# Editing a minibinder against CheD

A phenylalanine on a helix of the chemoreceptor glutamine deamidase CheD, from Thermodesulfobacterium, lay within reach of both helices of a 63-residue minibinder. The rest of the site consisted largely of loops. All structures and outcomes here came from computer prediction, and none was measured in an experiment.

Target sequence: MKVKVDMGQYQILKDKPVVLTTGFLGSGLAIGVVDKTKTQGGLCCFVLPYKDLDLEIEEGVTIFSGESLIPLFLEEIERSGISWGNAKIVVAGGGVYQNNPDFLNLTEVNLKIVKMMFKRYMIPEDQVIFRVGLNSGVKVEVDLEEKVVKIKIDGKEEKL

Starting binder: MSEEERKERLRRLLRLFIRYSKQIQEALEEGNTSKARDIWSEHADDFNELVRLIFEDHGIEFR

In silico complex, binder last:
Amino acid sequence: MKVKVDMGQYQILKDKPVVLTTGFLGSGLAIGVVDKTKTQGGLCCFVLPYKDLDLEIEEGVTIFSGESLIPLFLEEIERSGISWGNAKIVVAGGGVYQNNPDFLNLTEVNLKIVKMMFKRYMIPEDQVIFRVGLNSGVKVEVDLEEKVVKIKIDGKEEKL
Amino acid sequence: MSEEERKERLRRLLRLFIRYSKQIQEALEEGNTSKARDIWSEHADDFNELVRLIFEDHGIEFR
Repeated sequence: MKVKVDMGQYQILKDKPVVLTTGFLGSGLAIGVVDKTKTQGGLCCFVLPYKDLDLEIEEGVTIFSGESLIPLFLEEIERSGISWGNAKIVVAGGGVYQNNPDFLNLTEVNLKIVKMMFKRYMIPEDQVIFRVGLNSGVKVEVDLEEKVVKIKIDGKEEKL
Repeated sequence: MSEEERKERLRRLLRLFIRYSKQIQEALEEGNTSKARDIWSEHADDFNELVRLIFEDHGIEFR
């Protein structure tokens, strides 16, 4: 069973044999976390960097920024009892069709925010797998039962 | 440009970005990379304006 995590959202689930999925990301980044031993994990997805961009774009619809989502996501992962040392942590996405320089800069800003948040929460950068800035769309999935993060690029799948 | 005008322009560009990003995502899910590229190309100016407006609001240029 797959559970969709939309742009500007996160989900954390436990004790369910589900797959969290972003669908294909254009420029958005995803943070996937899966426990190496328990059936639990989470997936966070965003494209907007800054908190003041959390604007209601339609009635009842707000696309939340990385500055808003990431601390909430990381704190809830910790409250769920997932130890960073016993987790797989993957950051993926931020792709750019035809190497558009404006979106390369956006990806760079968003990645810096992710790394800053990881530093704030004492997540060593060398523990994190990065698959960022590719010249194609990326699908990110967190399989809670198999305890892997799947990255699909150009019809190929990498299990991490 | 007033702060209200800037916010409304940003909101409009965000709506367009989300709409066309969703269409690009749907095309990629169908395996139609040509359609995804066409949608991106048709709306690239709006996408670039959104990114530049974000950077201007936060004092970030191509640095």

That phenylalanine was the target's F103. The binder's first helix ran from the target's L53, L55 and I57 to its F24, while the second lay along the target's D102 to V109 and reached Y50. Each trial edited the incumbent, the best design so far, and was compared with it.

## Trial 1: F47->L + I54->M

F47->L + I54->M, both in the binder's second helix, was expected to leave affinity about the same. Leucine kept the contact with the target's F103, while methionine retained the target's L53 but lost P49 and Y50. Both replacements were hydrophobic, which may explain the tolerance. Neither was kept.

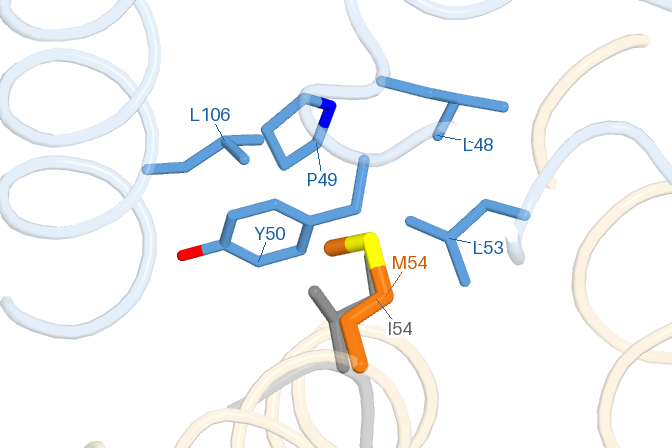
I54->M near the target's P49, Y50 and L53, with the old side chain gray, the new one orange and target residues blue. Dashes in these pictures mark polar contacts in a single prediction; some don't hold up in repeat predictions, and the text doesn't count them.

## Trial 2: F55->H

Little change in affinity was predicted for F55->H. This second-helix phenylalanine had rested against the target's N105, L106 and V109, whereas the smaller, more polar histidine reached only N105. The lost hydrophobic contacts apparently contributed little. The incumbent stayed.

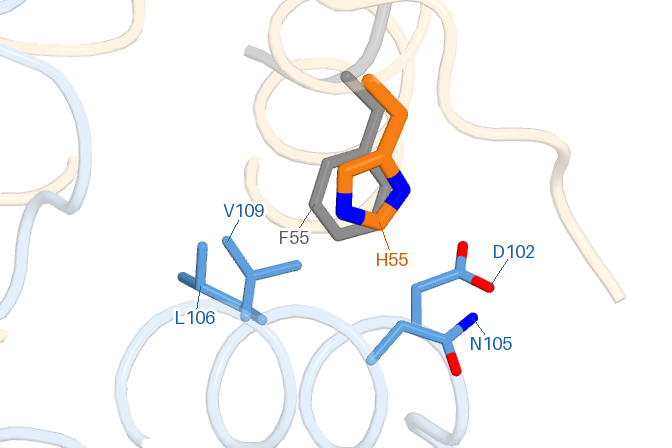
F55->H beside the target's N105, L106 and V109.

## Trial 3: R11->W + N48->A

R11->W + N48->A was expected to reduce affinity sharply, and the binder could not be placed reliably. In the first helix, R11 had hydrogen-bonded to the backbone of the target's E56 and touched I57. In the second, N48 had hydrogen-bonded to the target's N100 and touched D102. Losing either polar side chain, or adding a bulky indole, could have been responsible. Both edits were discarded.

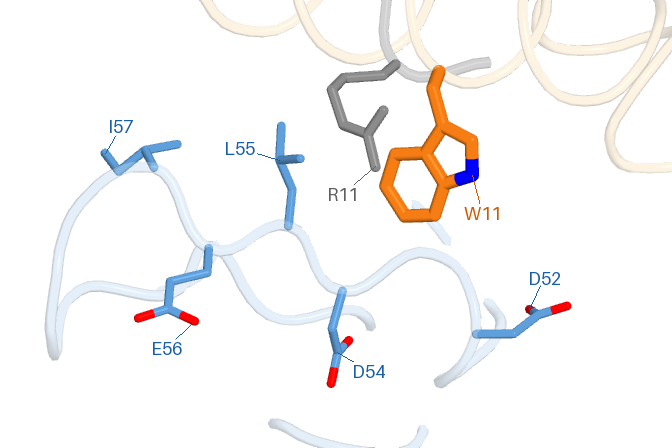
R11->W near the target's L55, E56 and I57.

## Trial 4: E29->K

Affinity was expected to fall with E29->K, and the binding geometry became uncertain. The first-helix glutamate had formed a salt bridge with the target's K139, besides touching F24 and hydrogen-bonding to its backbone. Reversing the charge probably replaced attraction with repulsion between lysines. E29 was retained.

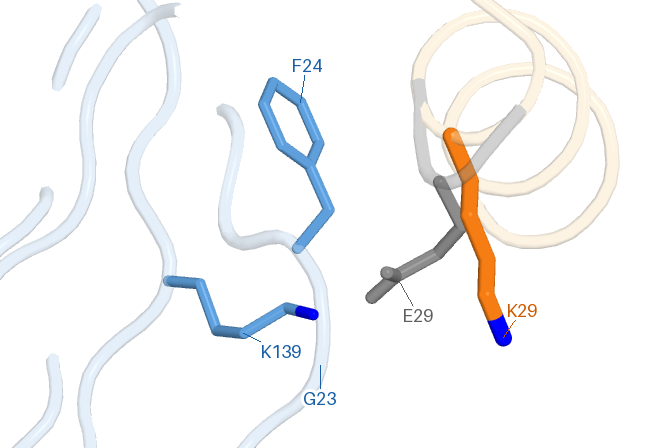
E29->K with the target's G23, F24 and K139.

## Trial 5: L14->F + R15->E

A large reduction in affinity was predicted for L14->F + R15->E, with no dependable model of the complex. These first-helix neighbours had both touched the target's I57. L14 had also met the target's L48, while R15 had contacted E58 and hydrogen-bonded to the I57 backbone. Phenylalanine may have crowded the patch, or glutamate may have repelled the acidic loop, but the effects could not be separated. The pair was dropped.

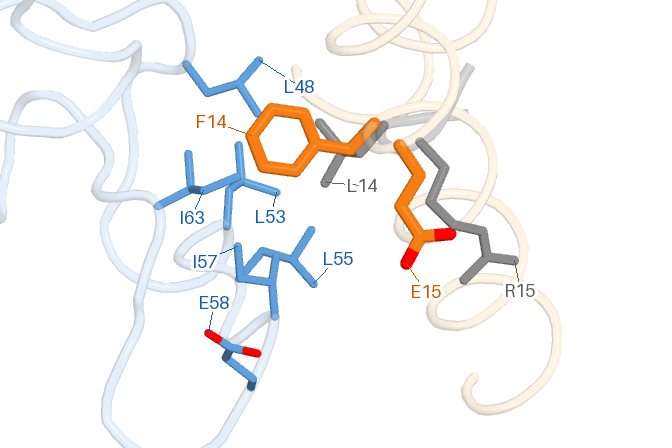
L14->F + R15->E near the target's L48, I57 and E58.

## Trial 6: I54->A

I54->A was expected to make little difference to affinity. Like methionine earlier, alanine touched the target's L53 but gave up P49 and Y50. Contacts along the binder's first helix also shifted, with K7 gaining a hydrogen bond to the backbone of the target's D52. Bulk at binder position 54 seemed dispensable, though the incumbent kept isoleucine.

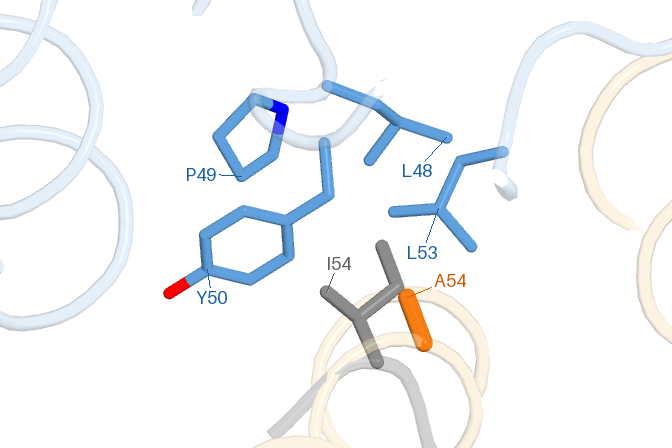
I54->A beside the target's P49, Y50 and L53.

## Trial 7: F47->G

F47->G was expected to enhance affinity. The second-helix ring had leaned against the target's F103, which glycine only grazed, and the binder's F62 lost contact with the target's N105. The contacts did not explain the gain, especially as glycine usually destabilizes helices. Extra room around the target's F103 was one possibility, which leucine in trial 1 may have been too large to provide. This design became the incumbent.

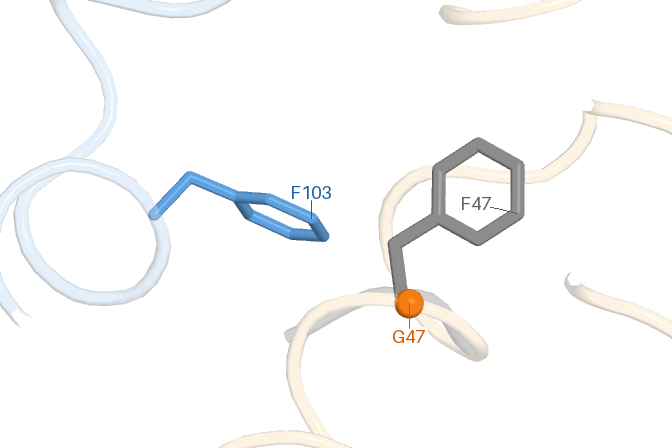
F47->G opposite the target's F103.

## Trial 8: L10->N + E29->I

For L10->N + E29->I, the expectation was a steep loss of affinity, and the binder's position was poorly defined. At one end of the first helix, a polar asparagine replaced the leucine touching the target's L55. At the other, isoleucine could not reproduce the salt bridge to the target's K139. This fitted a preference for glutamate at binder position 29, although either edit could have contributed. Neither was carried forward.

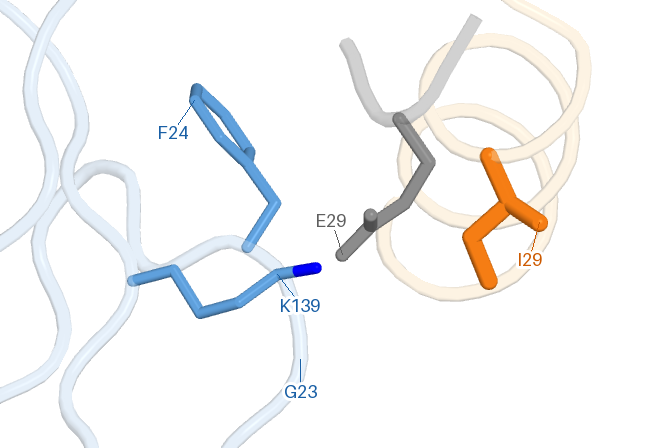
E29->I near the target's F24 and K139.

## Trial 9: V51->I

Enhanced affinity was predicted for V51->I. This second-helix residue touched the target's D102, F103 and L106 both before and after the edit, and the binder's F62 picked up the target's N105 and V109. The extra methylene may have filled the hydrophobic space more snugly. I51 entered the incumbent.

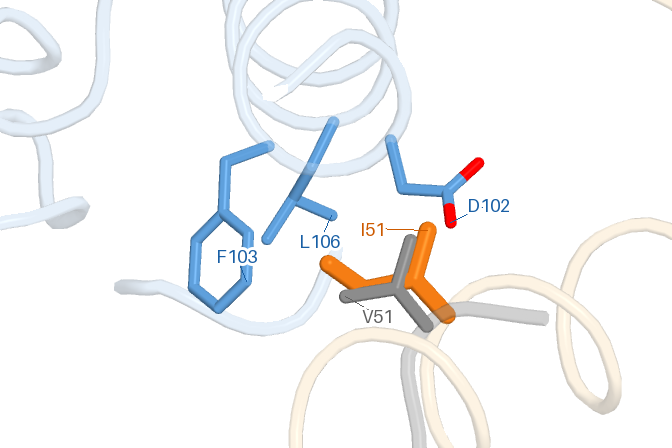
V51->I among the target's D102, F103 and L106.

## Trial 10: S21->E

S21->E was expected to enhance affinity. Serine, in the middle of the first helix, had made no consistent contact with the target. Glutamate reached the target's M7 and S27, hydrogen-bonding to both the backbone and the side chain of S27. Its length and carboxylate probably let it anchor to this loop. The binder's R11 also gained contacts with the target's E56 and I57. The edit was kept.

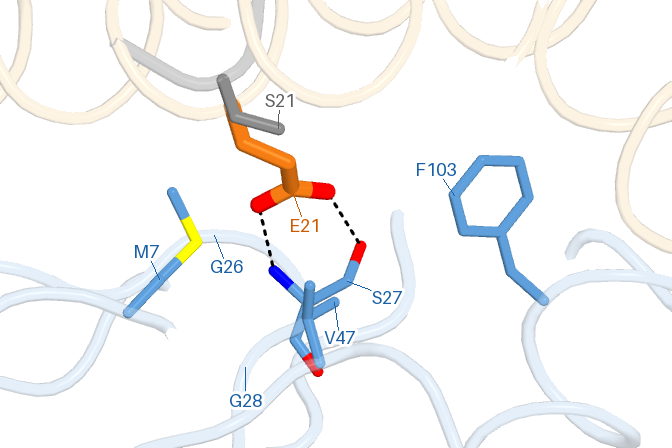
S21->E with the target's M7, G26 and S27.

## Trial 11: K7->R

Predicted affinity hardly moved with K7->R. Lysine, near the start of the first helix, had only brushed the target's L55, and arginine found no lasting partner. Exchanging positive side chains at the rim seemed immaterial, and the incumbent stood.

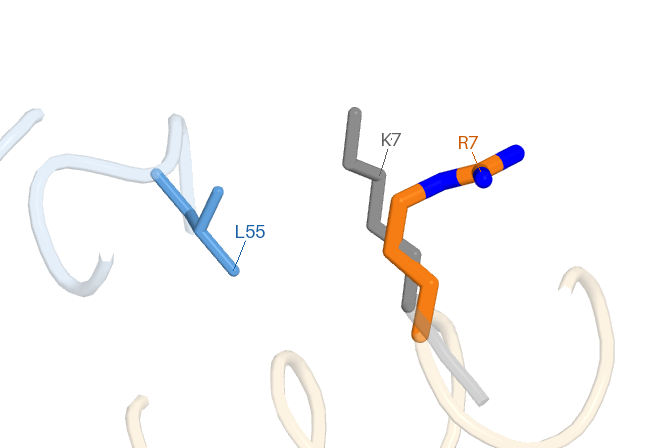
K7->R near the target's L55.

## Trial 12: I60->V

I60->V was expected to leave affinity essentially unchanged. In the binder's terminal loop, isoleucine had rested on the target's Y50, while the shorter valine made only glancing contact with Y50 and V109. This peripheral packing appeared to matter little. The edit was not adopted.

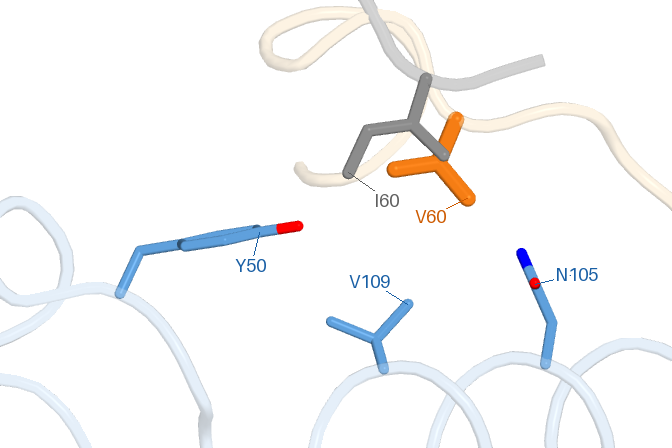
I60->V near the target's Y50 and V109.

## Trial 13: F62->L

No appreciable shift in affinity was expected from F62->L. Both side chains, in the same terminal loop, merely skimmed the target's N105, so the aromatic ring probably had little to offer there. F62 remained.

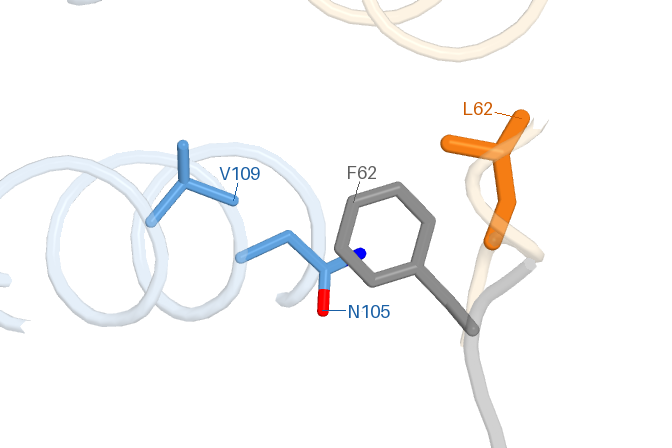
F62->L beside the target's N105 and V109.

## Trial 14: R52->K

With R52->K, expected affinity stayed about level. The second-helix arginine had formed a salt bridge with the target's D102, and lysine stayed in contact without forming one. Keeping a positive charge nearby may have sufficed, or the bridge may have been worth little. The incumbent was unchanged.

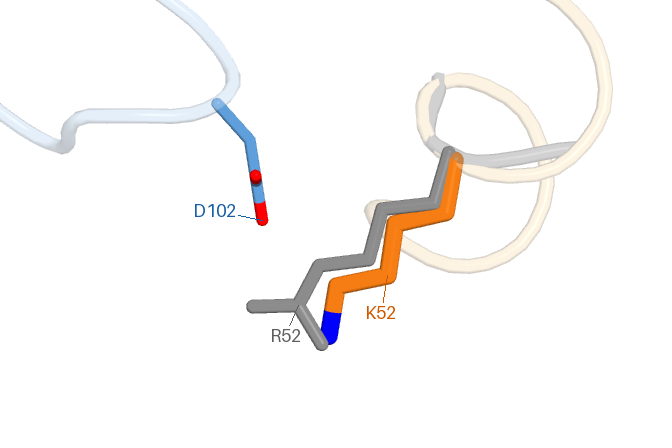
R52->K next to the target's D102.

## Trial 15: E21->N

E21->N was expected to reduce affinity. Asparagine lost the contact with the target's M7 and the hydrogen bonds to S27, which it scarcely reached. The binder's W40 also lost the target's G26 and S27. Like the original serine, asparagine was shorter than glutamate and neutral, suggesting a need for reach, charge or both. E21 was retained.

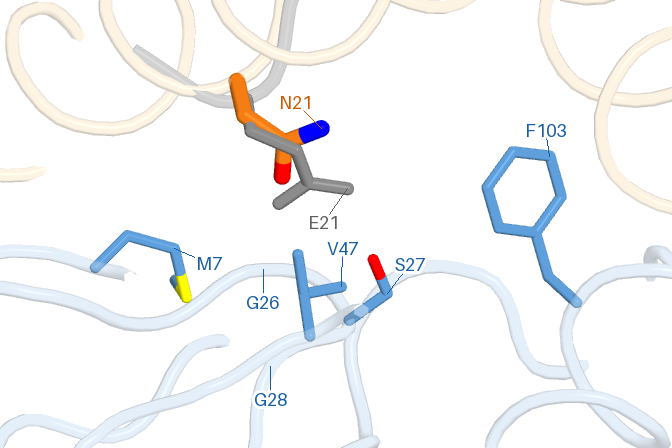
E21->N near the target's M7, G26 and S27.

## Trial 16: I51->Y

Reduced affinity was the prediction for I51->Y. Tyrosine still touched the target's D102 and L106 but lost F103. The binder's F17 lost that ring too, and hydrogen bonds from the binder's Q25 and N48 to the target's K4 and D102, respectively, disappeared. A space that accepted valine and isoleucine was probably too tight for tyrosine. The edit was dropped.

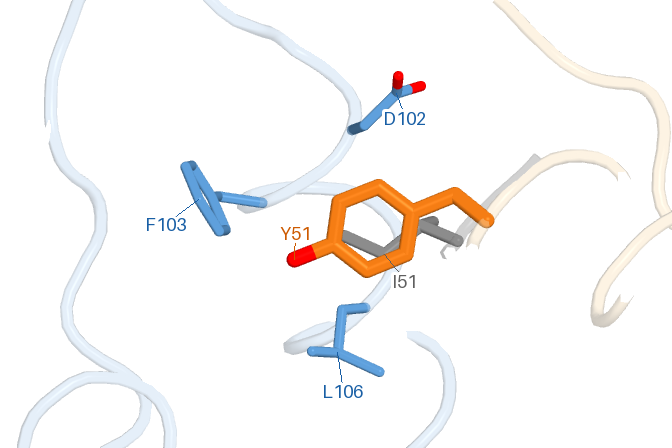
I51->Y with the target's D102, F103 and L106.

## Trial 17: N48->T + I51->V

Together, N48->T + I51->V were expected to enhance affinity. Asparagine had hydrogen-bonded to the target's N100 and D102. Threonine kept the bond to D102, gave up N100 and touched F103, while the restored valine lost F103 but kept D102 and L106. The binder's S41 and A44 also met the target's Y97. Threonine's methyl group may have covered space vacated by isoleucine, but neither edit was tested alone in this background. Both were carried forward.

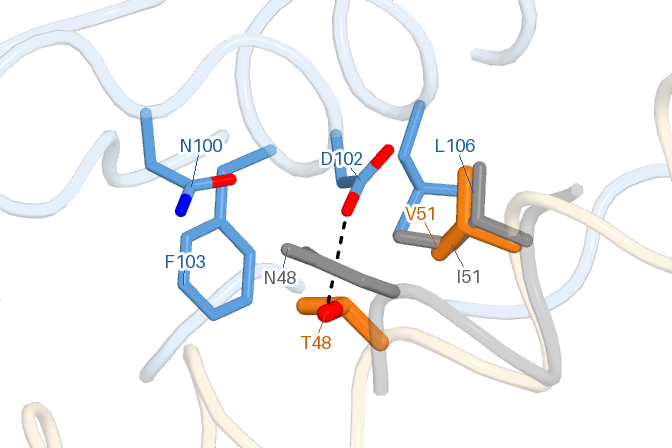
N48->T + I51->V facing the target's N100, D102, F103 and L106.

## Trial 18: W40->V

W40->V was expected to reduce affinity. The second-helix tryptophan had spanned the target's G26, Y97 and F103, whereas valine reached only Y97. The binder's S41 and A44 lost Y97 as well. A broad ring was probably needed to bridge these separate parts of the target, and W40 stayed.

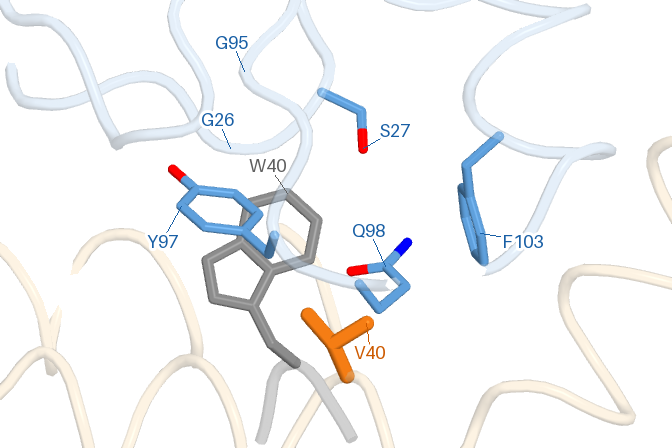
W40->V among the target's G26, Y97 and F103.

## The final design

The best design came from trial 17 and carried S21->E + F47->G + N48->T, with position 51 back at valine. It was expected to enhance affinity greatly over the start, and its interface was modelled with confidence.

Final binder: MSEEERKERLRRLLRLFIRYEKQIQEALEEGNTSKARDIWSEHADDGTELVRLIFEDHGIEFR

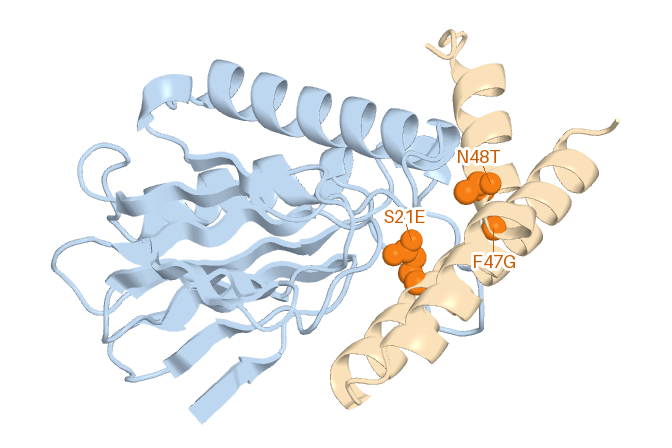
The final complex, with the target pale blue, the binder pale orange and side chains that differ from the start as orange spheres.

## What the predictions favored

On the first helix, the predictions favored glutamate at binder position 21, reaching the target's S27, and at 29, pairing with the target's K139. They also favored keeping the binder's L10, R11, L14 and R15 against the target's hydrophobic and acidic stretch from L48 to E58, although these were edited only in pairs. The binder's F17, I18, Q25 and L28 made contacts but went untested.

On the second helix, the preference was for a large aromatic at 40 and compact residues near the target's F103. Those were glycine at 47, valine or isoleucine at 51, and threonine at 48 in combination with valine at 51. Binder positions 7, 52, 54, 55, 60 and 62 tolerated the replacements tried.

The predictions argued against a short, neutral residue at binder position 21, a positive charge at 29, a small side chain at 40 and bulky aromatics at 47 or 51.